Designing a nanobody against a bacterial putative thioesterase domain-containing protein

Target sequence, possibly one domain of the protein: MKGQSLNEQAVQQYLYDHIPLSRAMQVEVSSVQPDEVILSAPLAPNINHQKTVFGGSASAVAILAAWSLLHVRLDAAGIKSQLVIQSNTMQYELPISGTFTARATIAEPAAWQRFVRTFERRGRARISVTSVLEYEGRQAGCLQGEFVALAPVAN

Starting nanobody, numbered sequentially along the chain: QVQLVESGGGLVQPGGSLRLSCAASGFPGYYVIMGWYRQAPGKQRELVARFITPNIAKYADSVKGRFTISGDNAKNTVYLQMNSLKPEDTAVYYCNADVWPIRNIDESYDYWGQGTQVTVSS

In silico complex, binder last:
Amino acid sequence: MKGQSLNEQAVQQYLYDHIPLSRAMQVEVSSVQPDEVILSAPLAPNINHQKTVFGGSASAVAILAAWSLLHVRLDAAGIKSQLVIQSNTMQYELPISGTFTARATIAEPAAWQRFVRTFERRGRARISVTSVLEYEGRQAGCLQGEFVALAPVAN
Amino acid sequence: QVQLVESGGGLVQPGGSLRLSCAASGFPGYYVIMGWYRQAPGKQRELVARFITPNIAKYADSVKGRFTISGDNAKNTVYLQMNSLKPEDTAVYYCNADVWPIRNIDESYDYWGQGTQVTVSS
Repeated sequence: MKGQSLNEQAVQQYLYDHIPLSRAMQVEVSSVQPDEVILSAPLAPNINHQKTVFGGSASAVAILAAWSLLHVRLDAAGIKSQLVIQSNTMQYELPISGTFTARATIAEPAAWQRFVRTFERRGRARISVTSVLEYEGRQAGCLQGEFVALAPVAN
Repeated sequence: QVQLVESGGGLVQPGGSLRLSCAASGFPGYYVIMGWYRQAPGKQRELVARFITPNIAKYADSVKGRFTISGDNAKNTVYLQMNSLKPEDTAVYYCNADVWPIRNIDESYDYWGQGTQVTVSS
């Protein structure tokens, strides 16, 4: 343990510095917890012509939440890796017409342990992360993301 | 054309040291994780060490504290520093490359070097 964990402001600054689209979408990091990350985003920069959130923005924020959860946990574990998304599925369930959140979690606690053990053994591992979109207290969508951590190559 | 070139084996007295090296080439478009295995006469091939990242390495229990694996990912090269060698470390040591394409971590291939003999004997 390096004595400090990534907090909300550090994660938000990282996203803005390395993923300029997150700044354009005005993503904010609302909560960073060991088992959960919550991002929020407003309507205005993410609006479509129907006055709701553009589906691409919704899925992007959901992906960023899931990525951020894994990033925080890998950092806390002292694991250097390249973290990328391999695939995802997104269900759009209700229209979003205001500020919304994406809540990322890993459904099974054992999945994280298997992910770390596999990475430490093989230099690569896959894990599924769930990111739920919420608007006005209701679930508006759900993303299942398959992420891979890879041992860094010549960095 | 895939190549694994091992070096550094030899005859050494108990308590001595050897350093093995292995350089891999011929894997454009692939990720490579390298390590060392060994096989003594009449025994199964066993993992000695795998280099995952500079901060993560796996070791067989029998070599922990005595052997150190290191690597240079820019050159696809790994080294095994073997200290405090014992007669039971006598074996052919094989370089292994676990190789997979950038696009799919579930596709993997093992490549093996020809082996280098390490003999620990008075």

Every structure and binding outcome described here is a computational prediction rather than a measurement.

The first step makes W100→F in the binder's CDR3, where the tryptophan rests against target R124. True or false: the nanobody becomes a weaker binder.

False, it is predicted to become stronger, and this variant becomes the incumbent, the design that subsequent mutations build on and are compared with. F100 keeps target R124 and adds L150, so the smaller ring may fit better between them. Binder R50 also ends up near target R124, despite their shared positive charge.

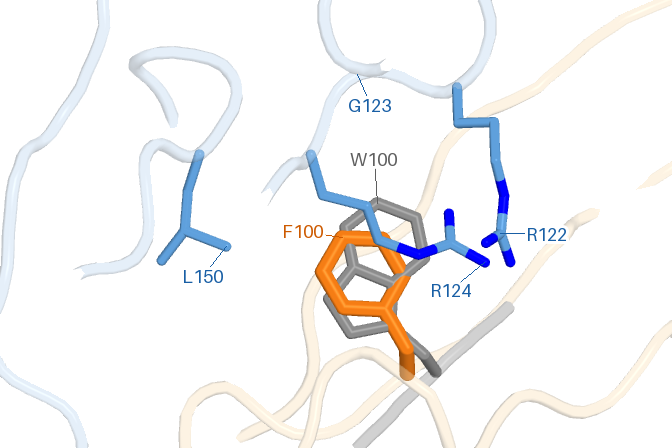
W100→F beside target R122, G123, R124 and L150, with the old side chain gray, the new one orange and target residues blue. Throughout, dashed lines are the polar contacts of just the one model drawn; the description keeps to bonds found in a majority of the models.

CDR3's R103 makes a backbone hydrogen bond with target Q86. What consequence does R103→G have for binding?

Next to none is predicted, and the incumbent stays. The glycine only grazes Q86, which suggests that neither the hydrogen bond nor the long side chain contributes much.

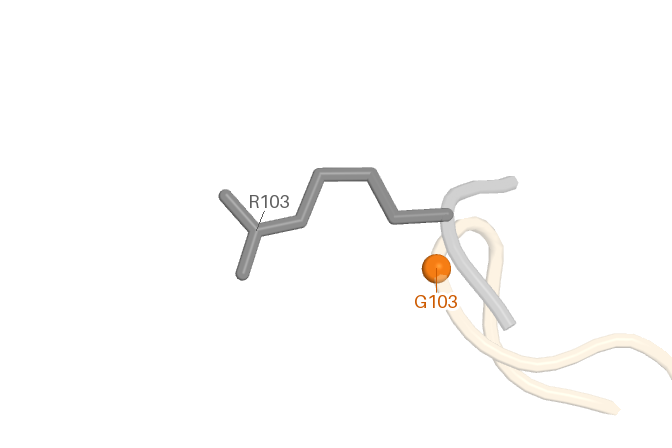
R103→G, with no target residue near enough to draw.

Binder Y30 in CDR1 has no lasting target contact, while in CDR3, D98 forms a salt bridge with target R124 and F100 lies against R124 and L150. Would Y30→P/D98→R/F100→W strengthen the grip?

No, the predicted grip is far weaker, and the mutations are dropped. No reliable bound arrangement emerges. Putting a positive charge opposite target R124 is a plausible cause, but the three mutations cannot be separated.

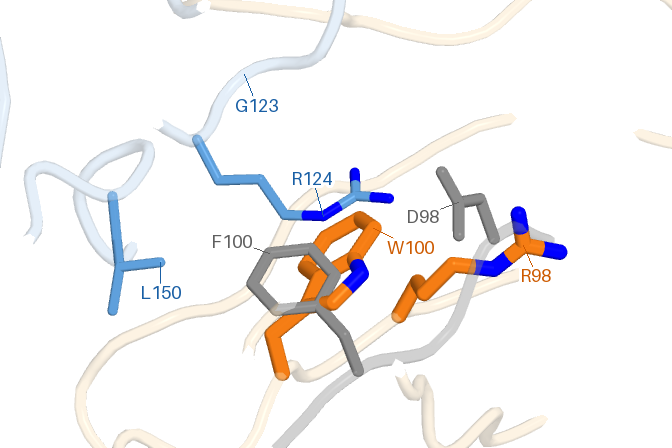
F100→W and D98→R with target G123, R124 and L150.

In CDR2, T53 nestles against target F119, A151 and P152. True or false: T53→E makes the nanobody a weaker binder.

True, it is predicted to be far weaker, so threonine stays. The model cannot place the variant with confidence. A longer, charged side chain probably suits this small, nonpolar niche poorly.

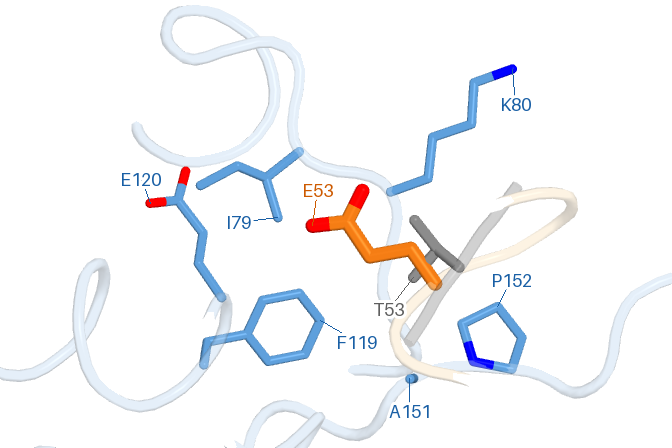
T53→E amid target I79, K80, F119, E120, A151 and P152.

Also in CDR2, K58 just brushes target E120 and R121. What consequence does K58→I have?

Predicted binding becomes stronger, and I58 joins the incumbent. The isoleucine settles against target R121, although binder I52 loses touch with target G123. The likely benefit is that a positive charge near the arginine gives way to a hydrocarbon that can lie along its side chain.

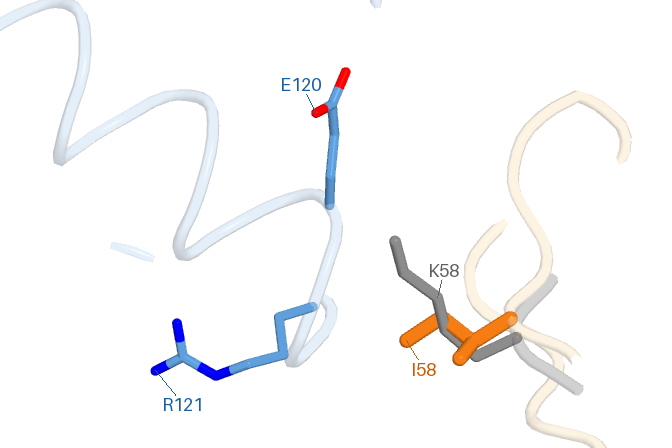
K58→I beside target E120 and R121.

CDR2's N55 skims target K80, and F100 contacts target R124 and L150. CDR3's I105 makes a backbone hydrogen bond to target R124 and lies across R124, A125, R126 and V148. Would N55→D/F100→W/I105→H tighten the hold?

No, the modelled hold is much weaker, and the incumbent stands. D55 gains a salt bridge with target K80, and W100 touches the same residues as the phenylalanine. H105, however, keeps only R124 and V148 and loses the hydrogen bond, while binder I102 parts from target L150. The poorer fit of CDR3 along the target's strands probably outweighs the new ion pair, though no mutation is tested alone here.

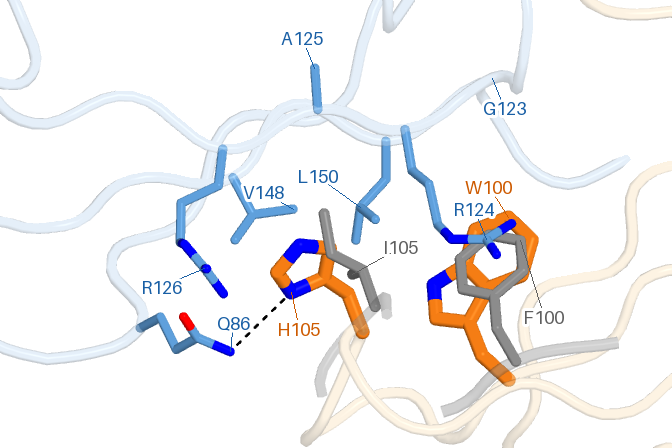
I105→H and F100→W with target Q86, G123, R124, A125, R126, V148 and L150.

CDR1's I33 sits against target G123. True or false: I33→G weakens binding.

True, by a wide predicted margin, and the mutation is discarded. No dependable complex is found. The target's glycine has no side chain, so the binder probably has to supply the bulk that fills this spot.

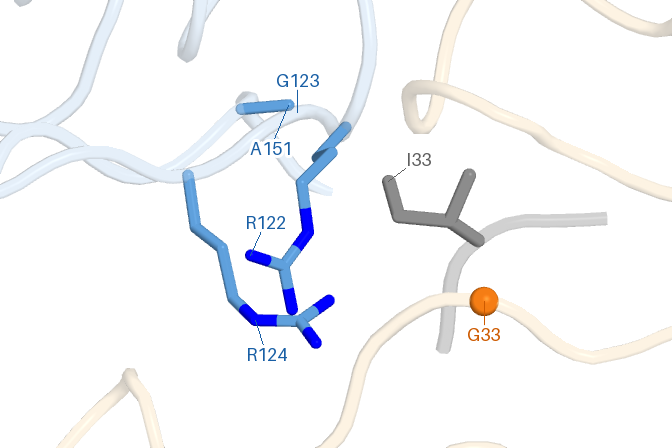
I33→G near target R122, G123, R124 and A151.

Binder G29 in CDR1, P54 in CDR2 and P101 in CDR3 all lack a steady target contact. What consequence does G29→N/P54→E/P101→T have?

Binding is predicted to strengthen, and all three mutations enter the incumbent. The new residues make no steady contact either, but binder I102 now leans on target Q86, and binder E107 gains a backbone hydrogen bond to target R124. Replacing a glycine and two prolines may let the loops settle differently, but the contacts do not show which mutation matters.

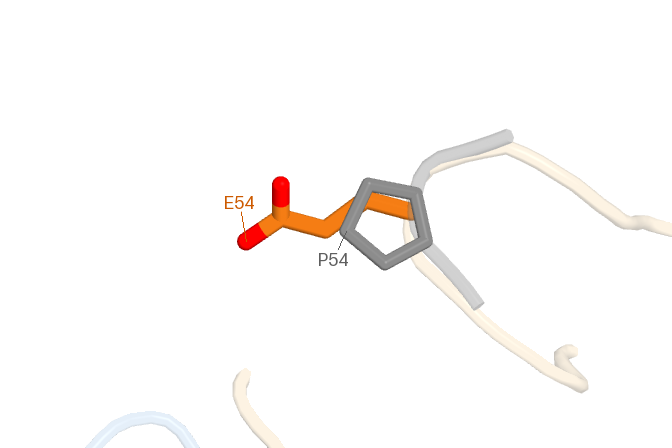
P54→E, with no target residue within drawing range.

Would I33→E, at the CDR1 position that covers target G123, strengthen the grip?

No, it greatly weakens the predicted grip, and isoleucine remains. The variant has no trustworthy placement on the target. Although target arginines flank G123, the spot itself seems to need nonpolar bulk, and burying a carboxylate there would be costly.

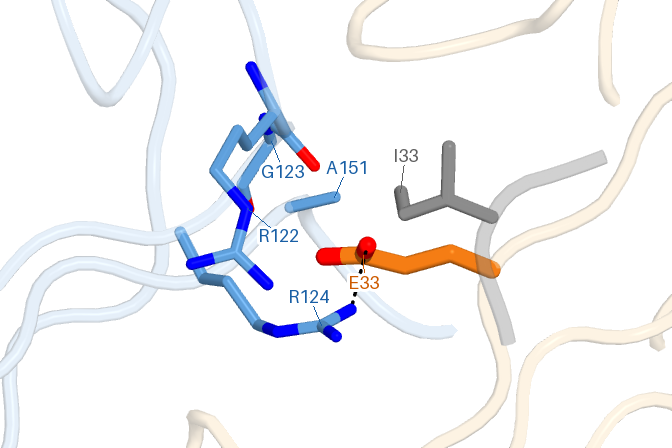
I33→E near target R122, G123, R124 and A151.

True or false: T53→W, replacing the CDR2 threonine that touches target F119, A151 and P152, makes a weaker binder.

True, a far weaker one in the prediction, and it is set aside. W53 keeps target A151 and P152 but trades F119 for K80. Elsewhere, binder I56 loses target F119, binder I102 loses target V84, and binder I105 loses target A125. The large ring seems to shift the whole nanobody. Together with the glutamate result, this suggests that position 53 has little spare room.

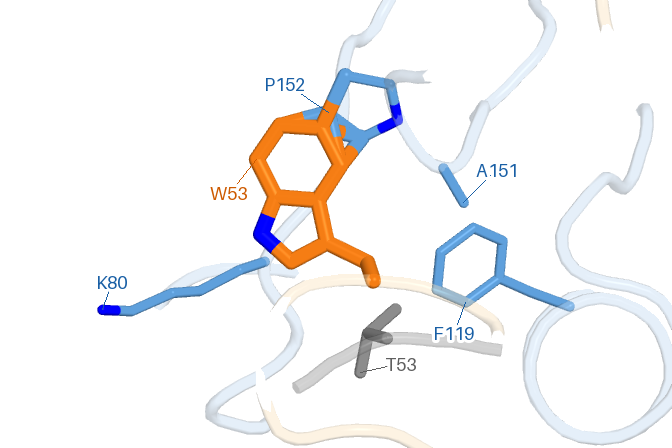
T53→W with target K80, F119, A151 and P152.

In CDR2, I52 contacts target R122 and G123, and I56 contacts target F119 and E120. CDR3's R103 now only grazes target Q86. What consequence does I52→V/I56→Y/R103→T have?

Computed binding becomes much weaker, so none is kept. V52 leaves the old partners and scarcely reaches target A151, Y56 holds only target F119, and T103 still grazes target Q86. Since position 103 tolerated glycine earlier, the CDR2 mutations are the likelier cause, though neither is isolated.

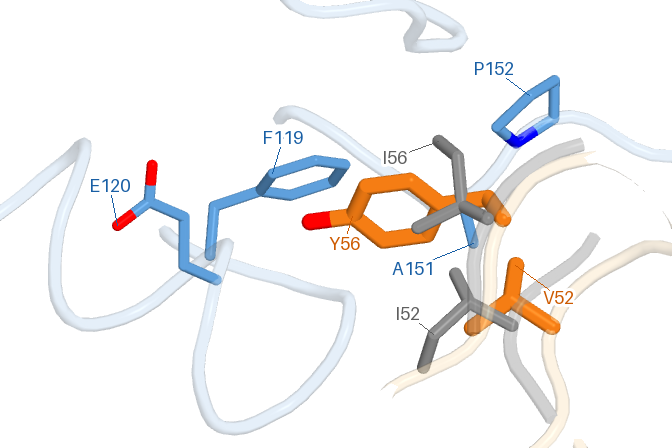
I52→V and I56→Y with target F119, E120, A151 and P152, the old binder overlaid on the new pose.

CDR2's R50 lies near the like charge of target R124, while in CDR3, R103 brushes target Q86 and D106 forms a salt bridge with target R126. Would R50→W/R103→D/D106→Y improve the hold?

No, the predicted hold is far weaker, and the incumbent is unchanged. No convincing binding position appears. Tyrosine cannot replace the salt bridge, and tryptophan may crowd the interface, but the blame cannot be assigned to any one mutation.

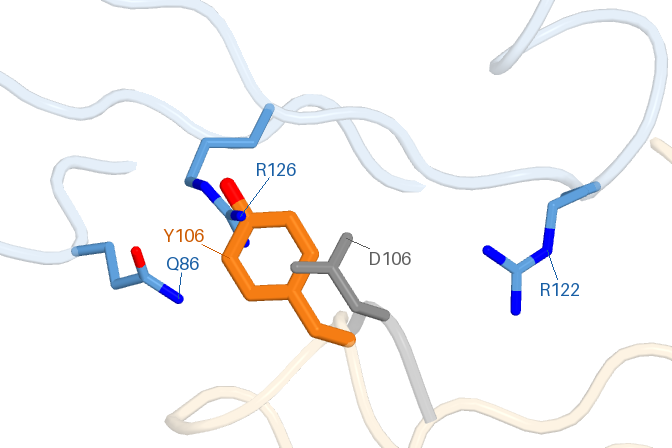
D106→Y with target Q86, R122 and R126, the variant overlaid on the earlier design's pose.

CDR3's I102 lies on target V84, Q86 and L150 and makes a backbone hydrogen bond with Q86. True or false: I102→T weakens binding.

True, predicted binding falls, and isoleucine is retained. T102 keeps the hydrogen bond and target L150 but no longer packs against V84 or Q86. Binder R50 gains a hydrogen bond to the backbone of target R121, evidently too little to compensate. The shorter, more polar threonine probably covers this largely nonpolar patch less well.

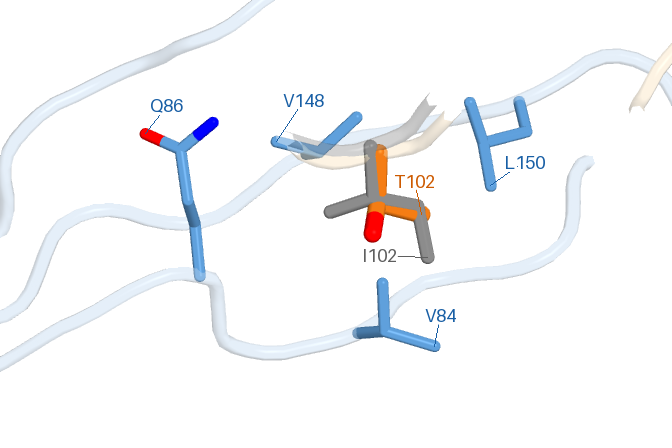
I102→T beside target V84, Q86, V148 and L150.

CDR2's I58 rests on target R121. What consequence does I58→L have?

Predicted binding is essentially unchanged, and the incumbent keeps I58. Leucine rests on the same arginine, so nonpolar character seems to matter more here than exact branching.

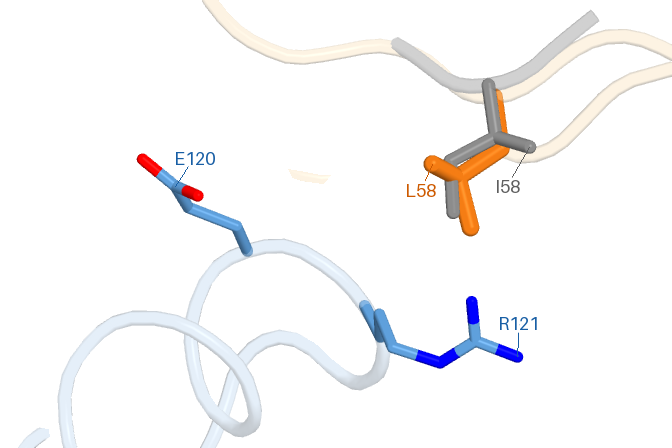
I58→L beside target E120 and R121.

Would I33→P, exchanging the CDR1 side chain that meets target G123, strengthen the grip?

No, the modelled grip weakens, though less than with glycine or glutamate, and the mutation is left behind. P33 only skims target R122, G123 and R124. Binder Y31 moves from target L150 to A151, and binder I102 stops packing against target V84 and Q86. Proline may preserve some nonpolar bulk while lacking isoleucine's reach.

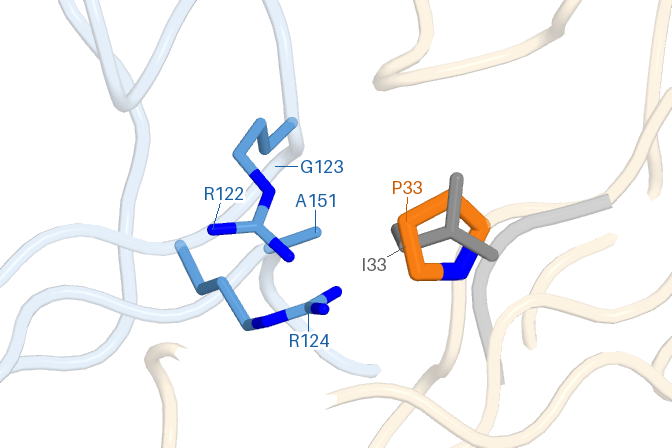
I33→P near target R122, G123, R124 and A151.

In CDR1, Y31 lies against target L150 and I33 against target G123, while CDR2's I56 touches target F119 and E120. True or false: Y31→K/I33→T/I56→E makes a weaker binder.

True, the prediction is far weaker, and the incumbent stays. The variant cannot be confidently positioned. Each mutation puts a polar or charged group into a packing contact, and E56 may also be repelled by target E120, but their individual costs are unknown.

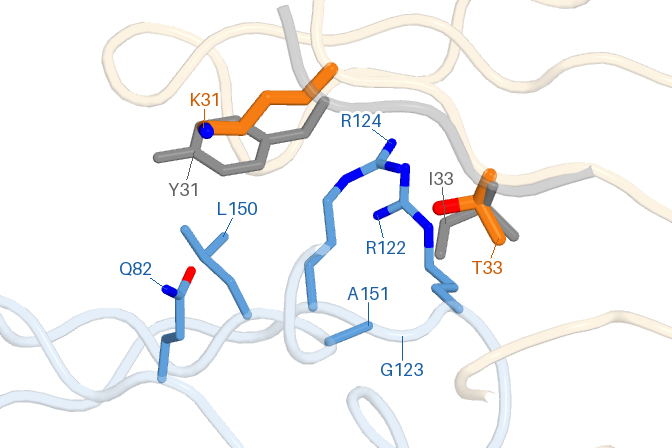
I33→T and Y31→K with target Q82, R122, G123, R124, L150 and A151.

The best design overall carries G29→N/P54→E/K58→I/F100 in place of W100/P101→T. It is predicted to bind far better than the starting nanobody, with moderate confidence in the modelled interface.

Its sequence: QVQLVESGGGLVQPGGSLRLSCAASGFPNYYVIMGWYRQAPGKQRELVARFITENIAIYADSVKGRFTISGDNAKNTVYLQMNSLKPEDTAVYYCNADVFTIRNIDESYDYWGQGTQVTVSS

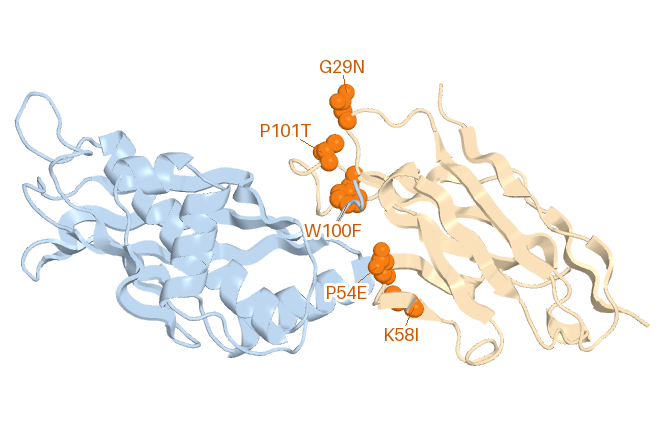
The whole final complex, with the target pale blue, the binder pale orange and side chains that differ from the start as orange spheres.

What does this target want from a binder?

The predictions favor well-fitted nonpolar side chains along the target's F119 to R126 stretch and the neighbouring strands. Single mutations support isoleucine at binder 33 over target G123, a compact threonine at 53 against F119, A151 and P152, and isoleucine at 102 over V84, Q86 and L150. They also support phenylalanine at binder 100 by target R124 and L150, and isoleucine or leucine at 58 on target R121.

Binder Y31, I52, I56 and I105 provide further packing, and the acidic D98 and D106 pair with target R124 and R126. These look worth keeping, although they were changed only in combinations. Backbone hydrogen bonds from CDR3 to target Q86 and R124 add to the modelled interface, as do contacts from framework N73 and A74 to target P152 and A154. Binder 103 appears tolerant, and loop positions without contacts can still matter.

The predictions argue against shrinking the binder's side chain at 33 or 102, enlarging it at 53, or placing an acid at 33 or 53 merely because the target has positive charges nearby.